Researcher: The target is the protein component of ribonuclease P, a tRNA-processing enzyme, from the Parcubacteria group. The site spans strands, helices and loops, and the binder is a nanobody.

Target sequence: MLSRQNRIGRKLFLAVLKKGKNFSSENIYIKIADRGKLNGGEALPSPGFAFVVSAKVAKKATERNKLKRQARAITKNVLKSVGRDVYALVFFKPSIKGKKYGEIKVELENLYKKAKII

Starting nanobody: QVQLVESGGGLVQAGGTLKLSCAASGSIDFLLNMAWYRQAPGKQRELVASIYFFGLTDYADSVKGRFTISKDNAENTLYLRMNSLKPEDTAVYYCKAEDLRGEGPKDYWGQGTQVTVSS

Modelled complex:
Amino acid sequence: MLSRQNRIGRKLFLAVLKKGKNFSSENIYIKIADRGKLNGGEALPSPGFAFVVSAKVAKKATERNKLKRQARAITKNVLKSVGRDVYALVFFKPSIKGKKYGEIKVELENLYKKAKII
Amino acid sequence: QVQLVESGGGLVQAGGTLKLSCAASGSIDFLLNMAWYRQAPGKQRELVASIYFFGLTDYADSVKGRFTISKDNAENTLYLRMNSLKPEDTAVYYCKAEDLRGEGPKDYWGQGTQVTVSS
Repeated sequence: MLSRQNRIGRKLFLAVLKKGKNFSSENIYIKIADRGKLNGGEALPSPGFAFVVSAKVAKKATERNKLKRQARAITKNVLKSVGRDVYALVFFKPSIKGKKYGEIKVELENLYKKAKII
Repeated sequence: QVQLVESGGGLVQAGGTLKLSCAASGSIDFLLNMAWYRQAPGKQRELVASIYFFGLTDYADSVKGRFTISKDNAENTLYLRMNSLKPEDTAVYYCKAEDLRGEGPKDYWGQGTQVTVSS
């Protein structure tokens, strides 16, 4: 699981949402900001991530939490490869429904590569 | 492709109310982030309000409590209800859609609607 120190809090979430650069794939959307572009403030030891699954993606909270846990596990496994000091918001699209862990893993890792954070 | 057409602008006295509409057409679905921007003469275009596909709304500090962004998914229409208008709100208002489908987000802009607030 991704450690607490790599999890984005509410205030920083909103800042990344407003100022972050967008990257999208078939089932996943991410928004990424470099730490320096968030008003130059000193950031926590990073990178930082937030994972968002809306009720439109999965009605049951258990299903939403499963997707979040899968995304956190995938991200933890590549955390050492993150070459940028970034904050990233990761959103699942409704089309993720029914995708297996291996499919999610490949897509999320490719999206991180497309965004040049790994 | 997404096409955006704004309407509802006009001349209003300070303290008044206007409701802007942005009709979205073309290849549209749930996966649009939408926003209202404005540009006053001689100024840069600035974000006014956003509504994200997952339901979150956000507002510029200058309009909080006075403006409300909303979206009617059945009508594919974005709204901006503007209460307690001030002369400083005078600008061309633009609708923006960020299409999240496929391999990358694509931005679409309307042509704008003029809002003029007289003292």

What does the site offer?

Modeller: Hydrophobic and aromatic target residues such as L17, Y29 and F91, polar ones such as N22 and S24, and several lysines. Numbering is sequential along each chain, with no antibody scheme applied. All structures and outcomes here come from computation, not experiment.

Researcher: Each mutant is compared with the best design so far, the reference. N33D changes a binder CDR1 asparagine that only grazes target Y29. Choose one predicted label: beneficial, detrimental or neutral.

Modeller: Detrimental. The mutant has no reliable pose. Such a faint original contact doesn't explain the loss, though the added charge may be poorly accommodated.

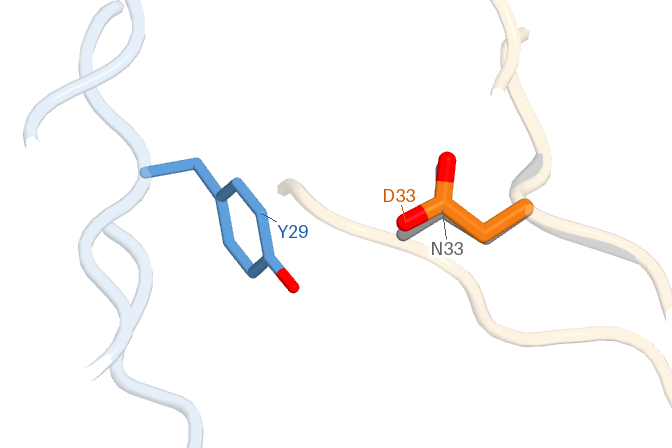
N33D overlaid on the reference pose near target Y29, with the old side chain gray, the new one orange and target residues blue. Each close-up shows one of several predicted models, with close polar atoms joined by dashes; the discussion ignores those that don't recur across predictions.

Researcher: F53I replaces a CDR2 ring resting against target Y29 and F91. Is predicted binding increased, decreased or unchanged?

Modeller: Decreased. The binder's placement becomes uncertain. Isoleucine is still hydrophobic, but its shorter, branched shape probably fits those aromatic neighbours less well than a flat ring.

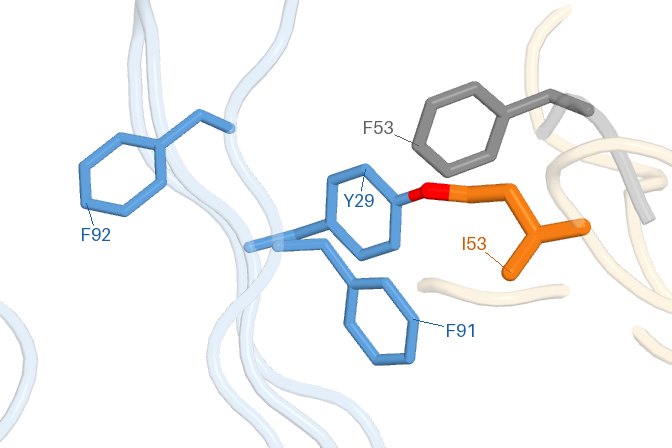
F53I with target Y29, F91 and F92.

Researcher: Next door, binder Y52 lies against target L17. Rate Y52V as positive, negative or null for expected affinity.

Modeller: Negative, most likely. No convincing complex emerges, and valine may be too short to cover that leucine.

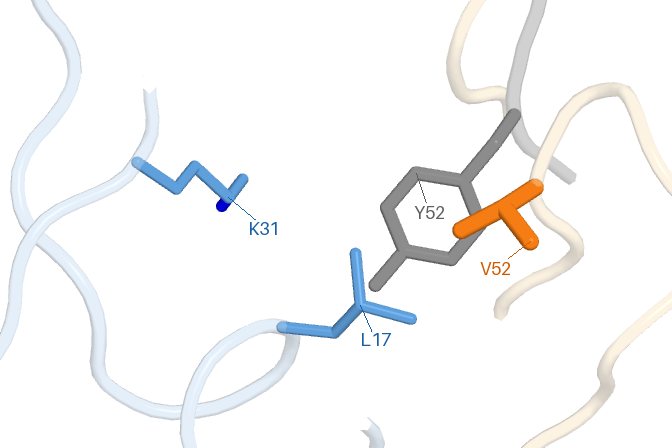
Y52V with target L17 and K31.

Researcher: D58N alters a CDR2 aspartate that forms a salt bridge with target K18. Is the modelled effect on affinity positive, negative or null?

Modeller: Negative. The new contacts can't be assigned with confidence. Asparagine keeps the size but drops the charge, which suggests that the charge pairing matters.

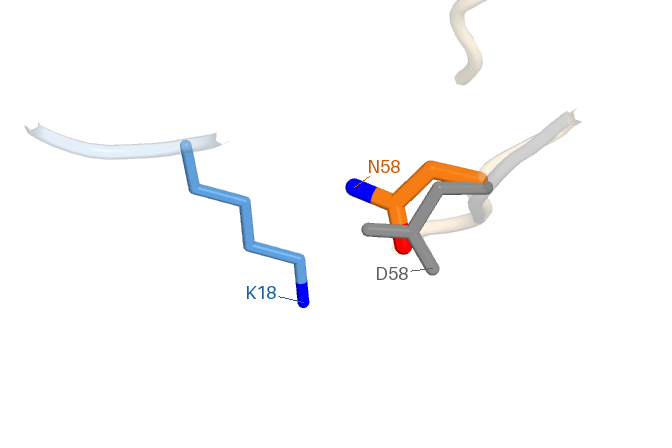
D58N overlaid on the reference pose beside target K18.

Researcher: In CDR3, E98 hydrogen-bonds to target N22. Which label do the predictions give E98G: beneficial, detrimental or neutral?

Modeller: Detrimental. There is no dependable binding mode. Glycine removes the hydrogen-bonding side chain and may also loosen the loop.

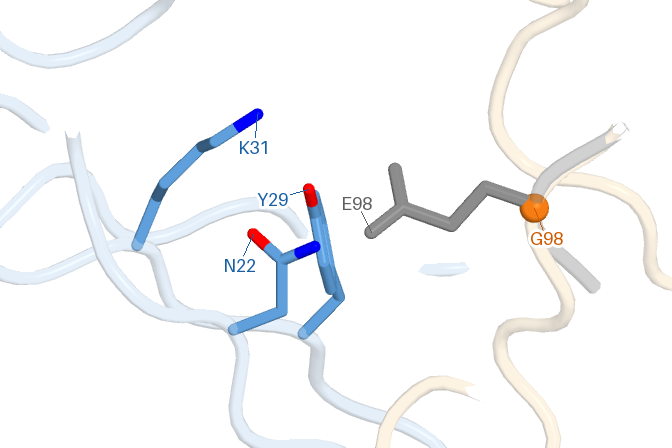
E98G overlaid on the reference pose with target N22, Y29 and K31.

Researcher: L100, also in CDR3, leans on target Y29 while its backbone hydrogen-bonds to target S24 and K93. Classify predicted binding after L100F as increased, decreased or unchanged.

Modeller: Decreased. The pose is left in doubt. This particular ring may sit awkwardly in its present surroundings and disturb the backbone bonds, but the contacts don't establish that.

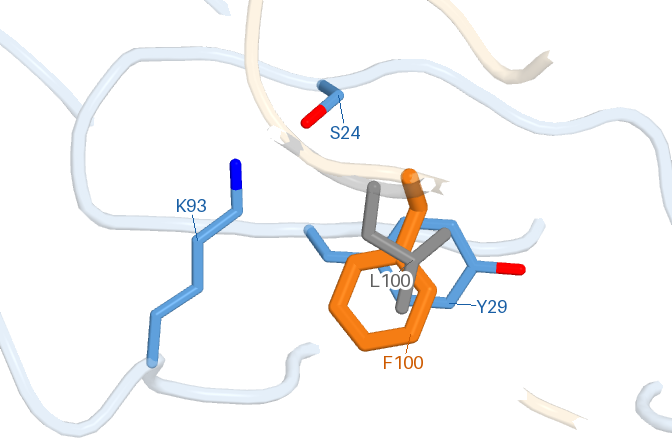
L100F with target S24, Y29 and K93.

Researcher: F54Y adds a hydroxyl to a CDR2 ring nestled against target L17 and F91. How does it rate for computed affinity: positive, negative or null?

Modeller: Negative, most likely. The mutant finds no clear fit. Burying a hydroxyl without a hydrogen-bond partner is costly, and that may be the problem on this greasy patch.

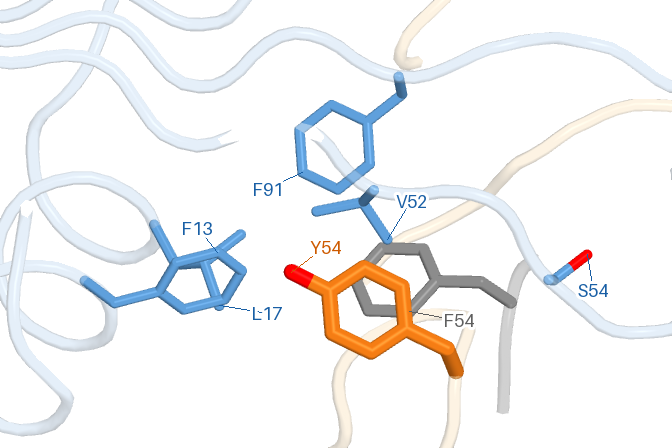
F54Y with target F13, L17, V52, S54 and F91.

Researcher: Y52R returns to the binder tyrosine covering target L17. Is its predicted effect on affinity positive, negative or null?

Modeller: Negative. No trustworthy pose results. Arginine has the reach valine lacks but brings positive charge to a lysine-rich site. Together, the two swaps suggest a preference for a broad, uncharged ring.

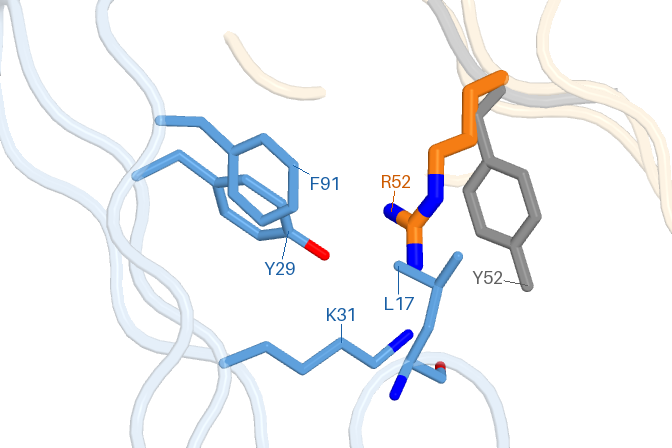
Y52R overlaid on the reference pose with target L17, Y29, K31 and F91.

Researcher: G102 in CDR3 makes a backbone hydrogen bond to target S24. Choose a predicted label for G102Y: beneficial, detrimental or neutral.

Modeller: Detrimental. The complex is poorly defined. Glycine permits tight turns and close backbone approaches, either of which a bulky tyrosine could obstruct.

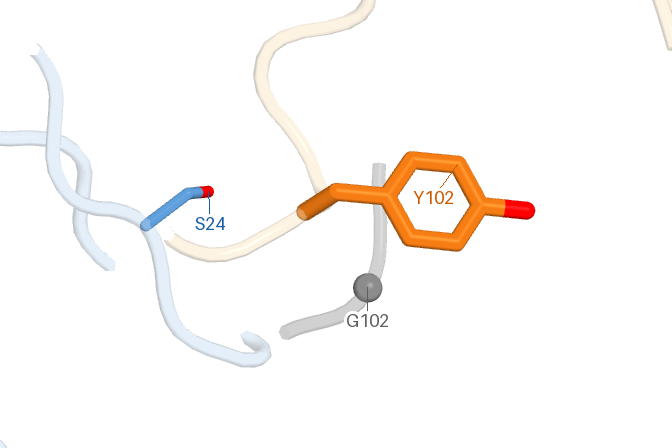
G102Y overlaid on the reference pose beside target S24.

Researcher: Still on the starting design, take L32F, F53Y and E103D together. L32 in CDR1 has no consistent target contact, F53 rests on target Y29 and F91, and E103 in CDR3 has a backbone hydrogen bond to target K114. Is modelled binding increased, decreased or unchanged?

Modeller: Increased, and this mutant becomes the reference. Binder F32 now sits against target L17, Y29, K31 and F91, and binder Y53 hydrogen-bonds to the backbone of target F92. Binder D103 only brushes target S24 and K114. Elsewhere, binder F54 gains contact with target F13, while binder L31 loses target K93. The new ring at 32 plausibly fills unused space over the hydrophobic patch, but the swaps come together, so none can take the credit alone.

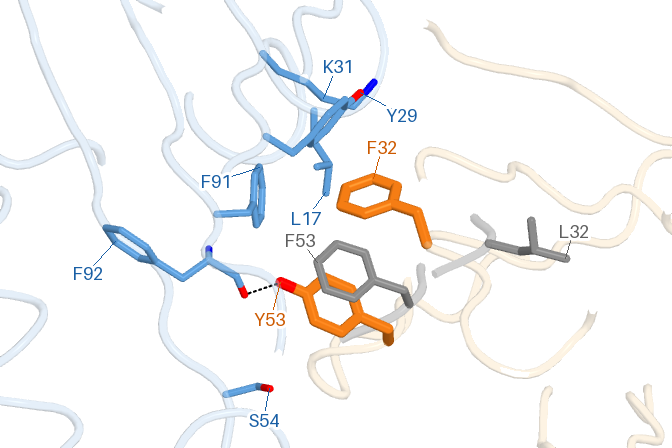
F53Y and L32F with target L17, Y29, K31, S54, F91 and F92.

Researcher: In this reference, binder L100 still touches target Y29 and makes backbone bonds to target S24 and K93. Rate L100W as positive, negative or null for predicted affinity.

Modeller: Positive, most likely, and it is carried forward. Tryptophan keeps those interactions and also lies against target K93 and P94, although binder F30 loses its contact with that proline. The larger indole may reach surface that leucine and phenylalanine cannot. However, L100F belongs to a different background, so ring shape may not be the whole difference.

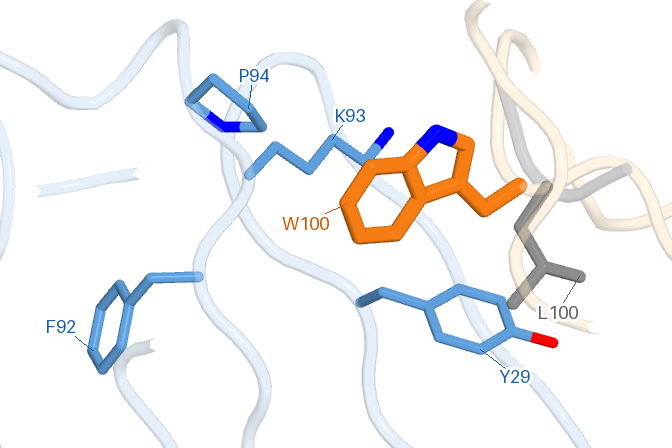
L100W with target Y29, F92, K93 and P94.

Researcher: Now combine Y52D, Y53F and L56I in CDR2. Y52 covers target L17. Y53 at this point only skims target S54, K56, F91 and F92, and L56 lightly touches target R10, F13, L14 and L17. Is the expected effect on affinity positive, negative or null?

Modeller: Strongly negative, with no credible pose. Putting aspartate against a leucine is a plausible cause, in line with the other swaps at binder position 52. The lost hydroxyl at 53 or the altered branching at 56 could also contribute.

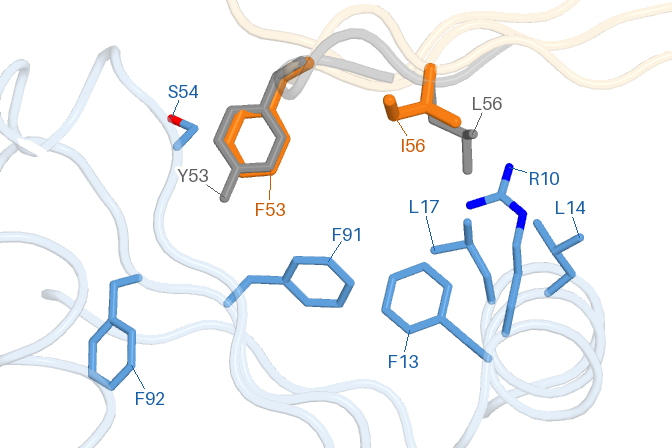
Y53F and L56I overlaid on the reference pose with target R10, F13, L14, L17, S54, F91 and F92.

Researcher: Binder E98 now hydrogen-bonds to target Y29 and forms a salt bridge with target K31. Is E98P predicted to be beneficial, detrimental or neutral?

Modeller: Severely detrimental. The binder can't be placed reliably. Proline's side chain can make neither interaction, and its constrained backbone may distort CDR3.

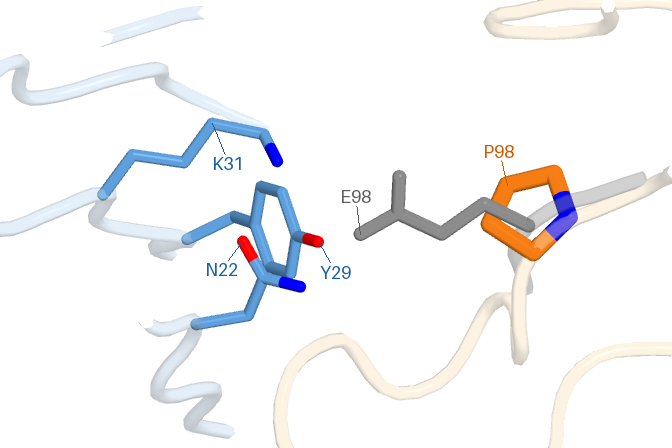
E98P overlaid on the reference pose with target N22, Y29 and K31.

Researcher: F32Y modifies the binder ring lying among target L17, Y29, K31 and F91. Classify computed binding as increased, decreased or unchanged.

Modeller: Greatly decreased. No well-defined complex remains. Only a hydroxyl is added, so the space is probably too tight or too nonpolar to accept it.

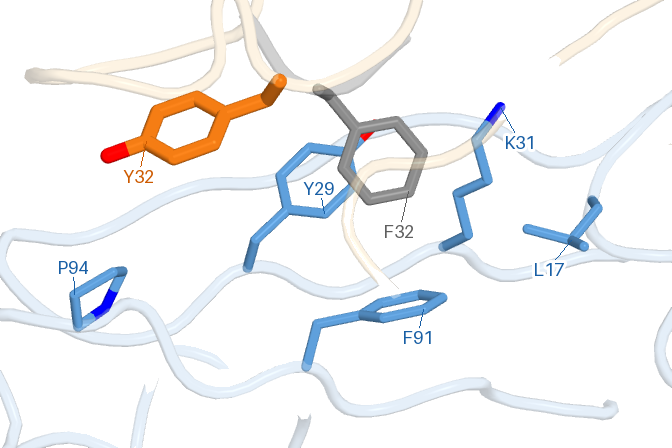
F32Y with target L17, Y29, K31, F91 and P94.

Researcher: E98S puts a small polar residue in place of the binder glutamate linked to target Y29 and K31. Rate it as positive, negative or null for modelled affinity.

Modeller: Negative, most likely. A pose survives, but serine makes no lasting contact with the target. Binder W100 also loses its backbone bond to target K93 and its contact with target P94, while binder F30 picks up target K56. The glutamate thus seems to help seat the surrounding loop as well as pairing charges.

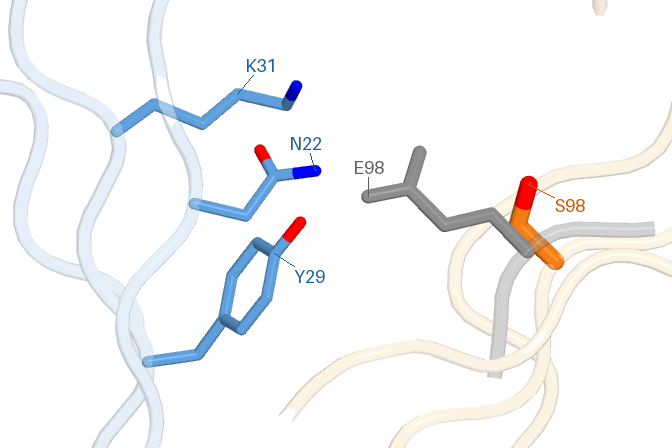
E98S with target N22, Y29 and K31.

Researcher: E98W puts a large aromatic residue in place of that same partner of target Y29 and K31. Is the predicted effect on affinity positive, negative or null?

Modeller: Negative, by a wide margin, and the pose is unresolved. Tryptophan cannot form the salt bridge and may crowd its neighbours. Glycine, proline, serine and tryptophan all lack the carboxylate, which is the simplest explanation for their shared losses.

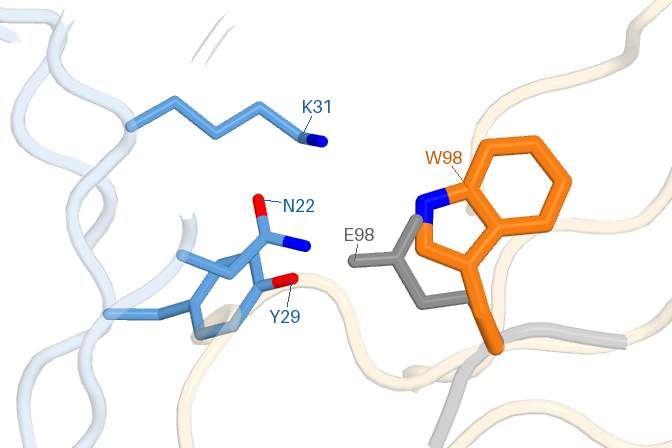
E98W overlaid on the reference pose with target N22, Y29 and K31.

Researcher: F30 in CDR1 starts out against target K56 and P94 but has no stable contact in the current reference. Choose one predicted label for F30N: beneficial, detrimental or neutral.

Modeller: Beneficial, so the swap is kept. Asparagine has no regular target partner either, though binder Y53 now settles against target F91. Direct contacts at position 30 don't explain the gain. Replacing an idle hydrophobic ring may let nearby loops adjust.

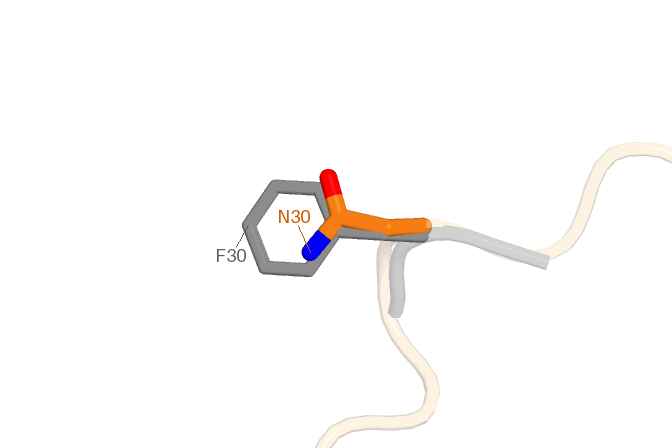
F30N, with no target residue near enough to be drawn.

Researcher: Which design is best overall?

Modeller: The one carrying F30N, L32F, F53Y, L100W and E103D. It is predicted to be far better than the start, with moderate confidence in its interface.

Final sequence: QVQLVESGGGLVQAGGTLKLSCAASGSIDNLFNMAWYRQAPGKQRELVASIYYFGLTDYADSVKGRFTISKDNAENTLYLRMNSLKPEDTAVYYCKAEDWRGDGPKDYWGQGTQVTVSS

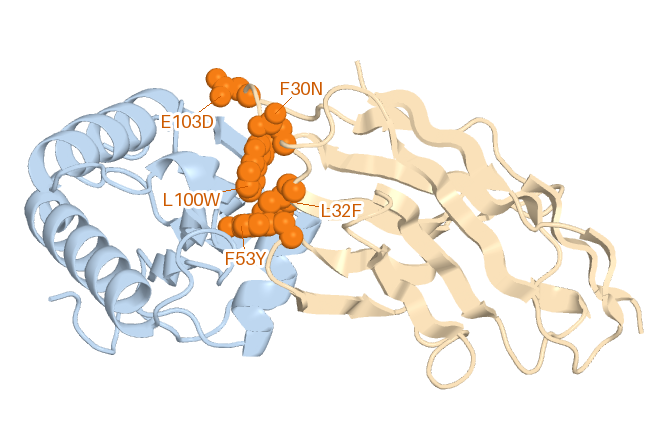
The whole final complex, with the target pale blue, the binder pale orange and side chains that differ from the start as orange spheres.

Researcher: What does this target want from a binder?

Modeller: The predictions favor an aromatic cluster over target L17, Y29 and F91. Binder F32 touches all three, and binder Y52 covers the leucine. Binder F54 spans target F13, L17, V52 and F91, while binder Y53 meets target F91 and hydrogen-bonds to the backbone of target F92. In CDR3, they favor tryptophan at 100, lying against target Y29, K93 and P94 with its backbone bonds intact.

Around those rings, they favor acids facing lysines: binder D58 with target K18, and binder E98 with target K31. In the final model, binder D103 also pairs with target K114 and contacts target F23 and S24, although its own contribution is never isolated. The backbone of binder G104 hydrogen-bonds to target N22. At binder position 30, which ends up out of contact, asparagine is preferred to phenylalanine.

The predictions argue against adding hydroxyls at binder positions 32 and 54, removing the rings at 52 and 53, or giving up the acids at 58 and 98. They also disfavor tyrosine at 102, phenylalanine at 100 and aspartate at 33, at least in the starting background. Even on this aromatic, lysine-rich surface, a ring or an acid appears to help only where its shape and position suit a partner.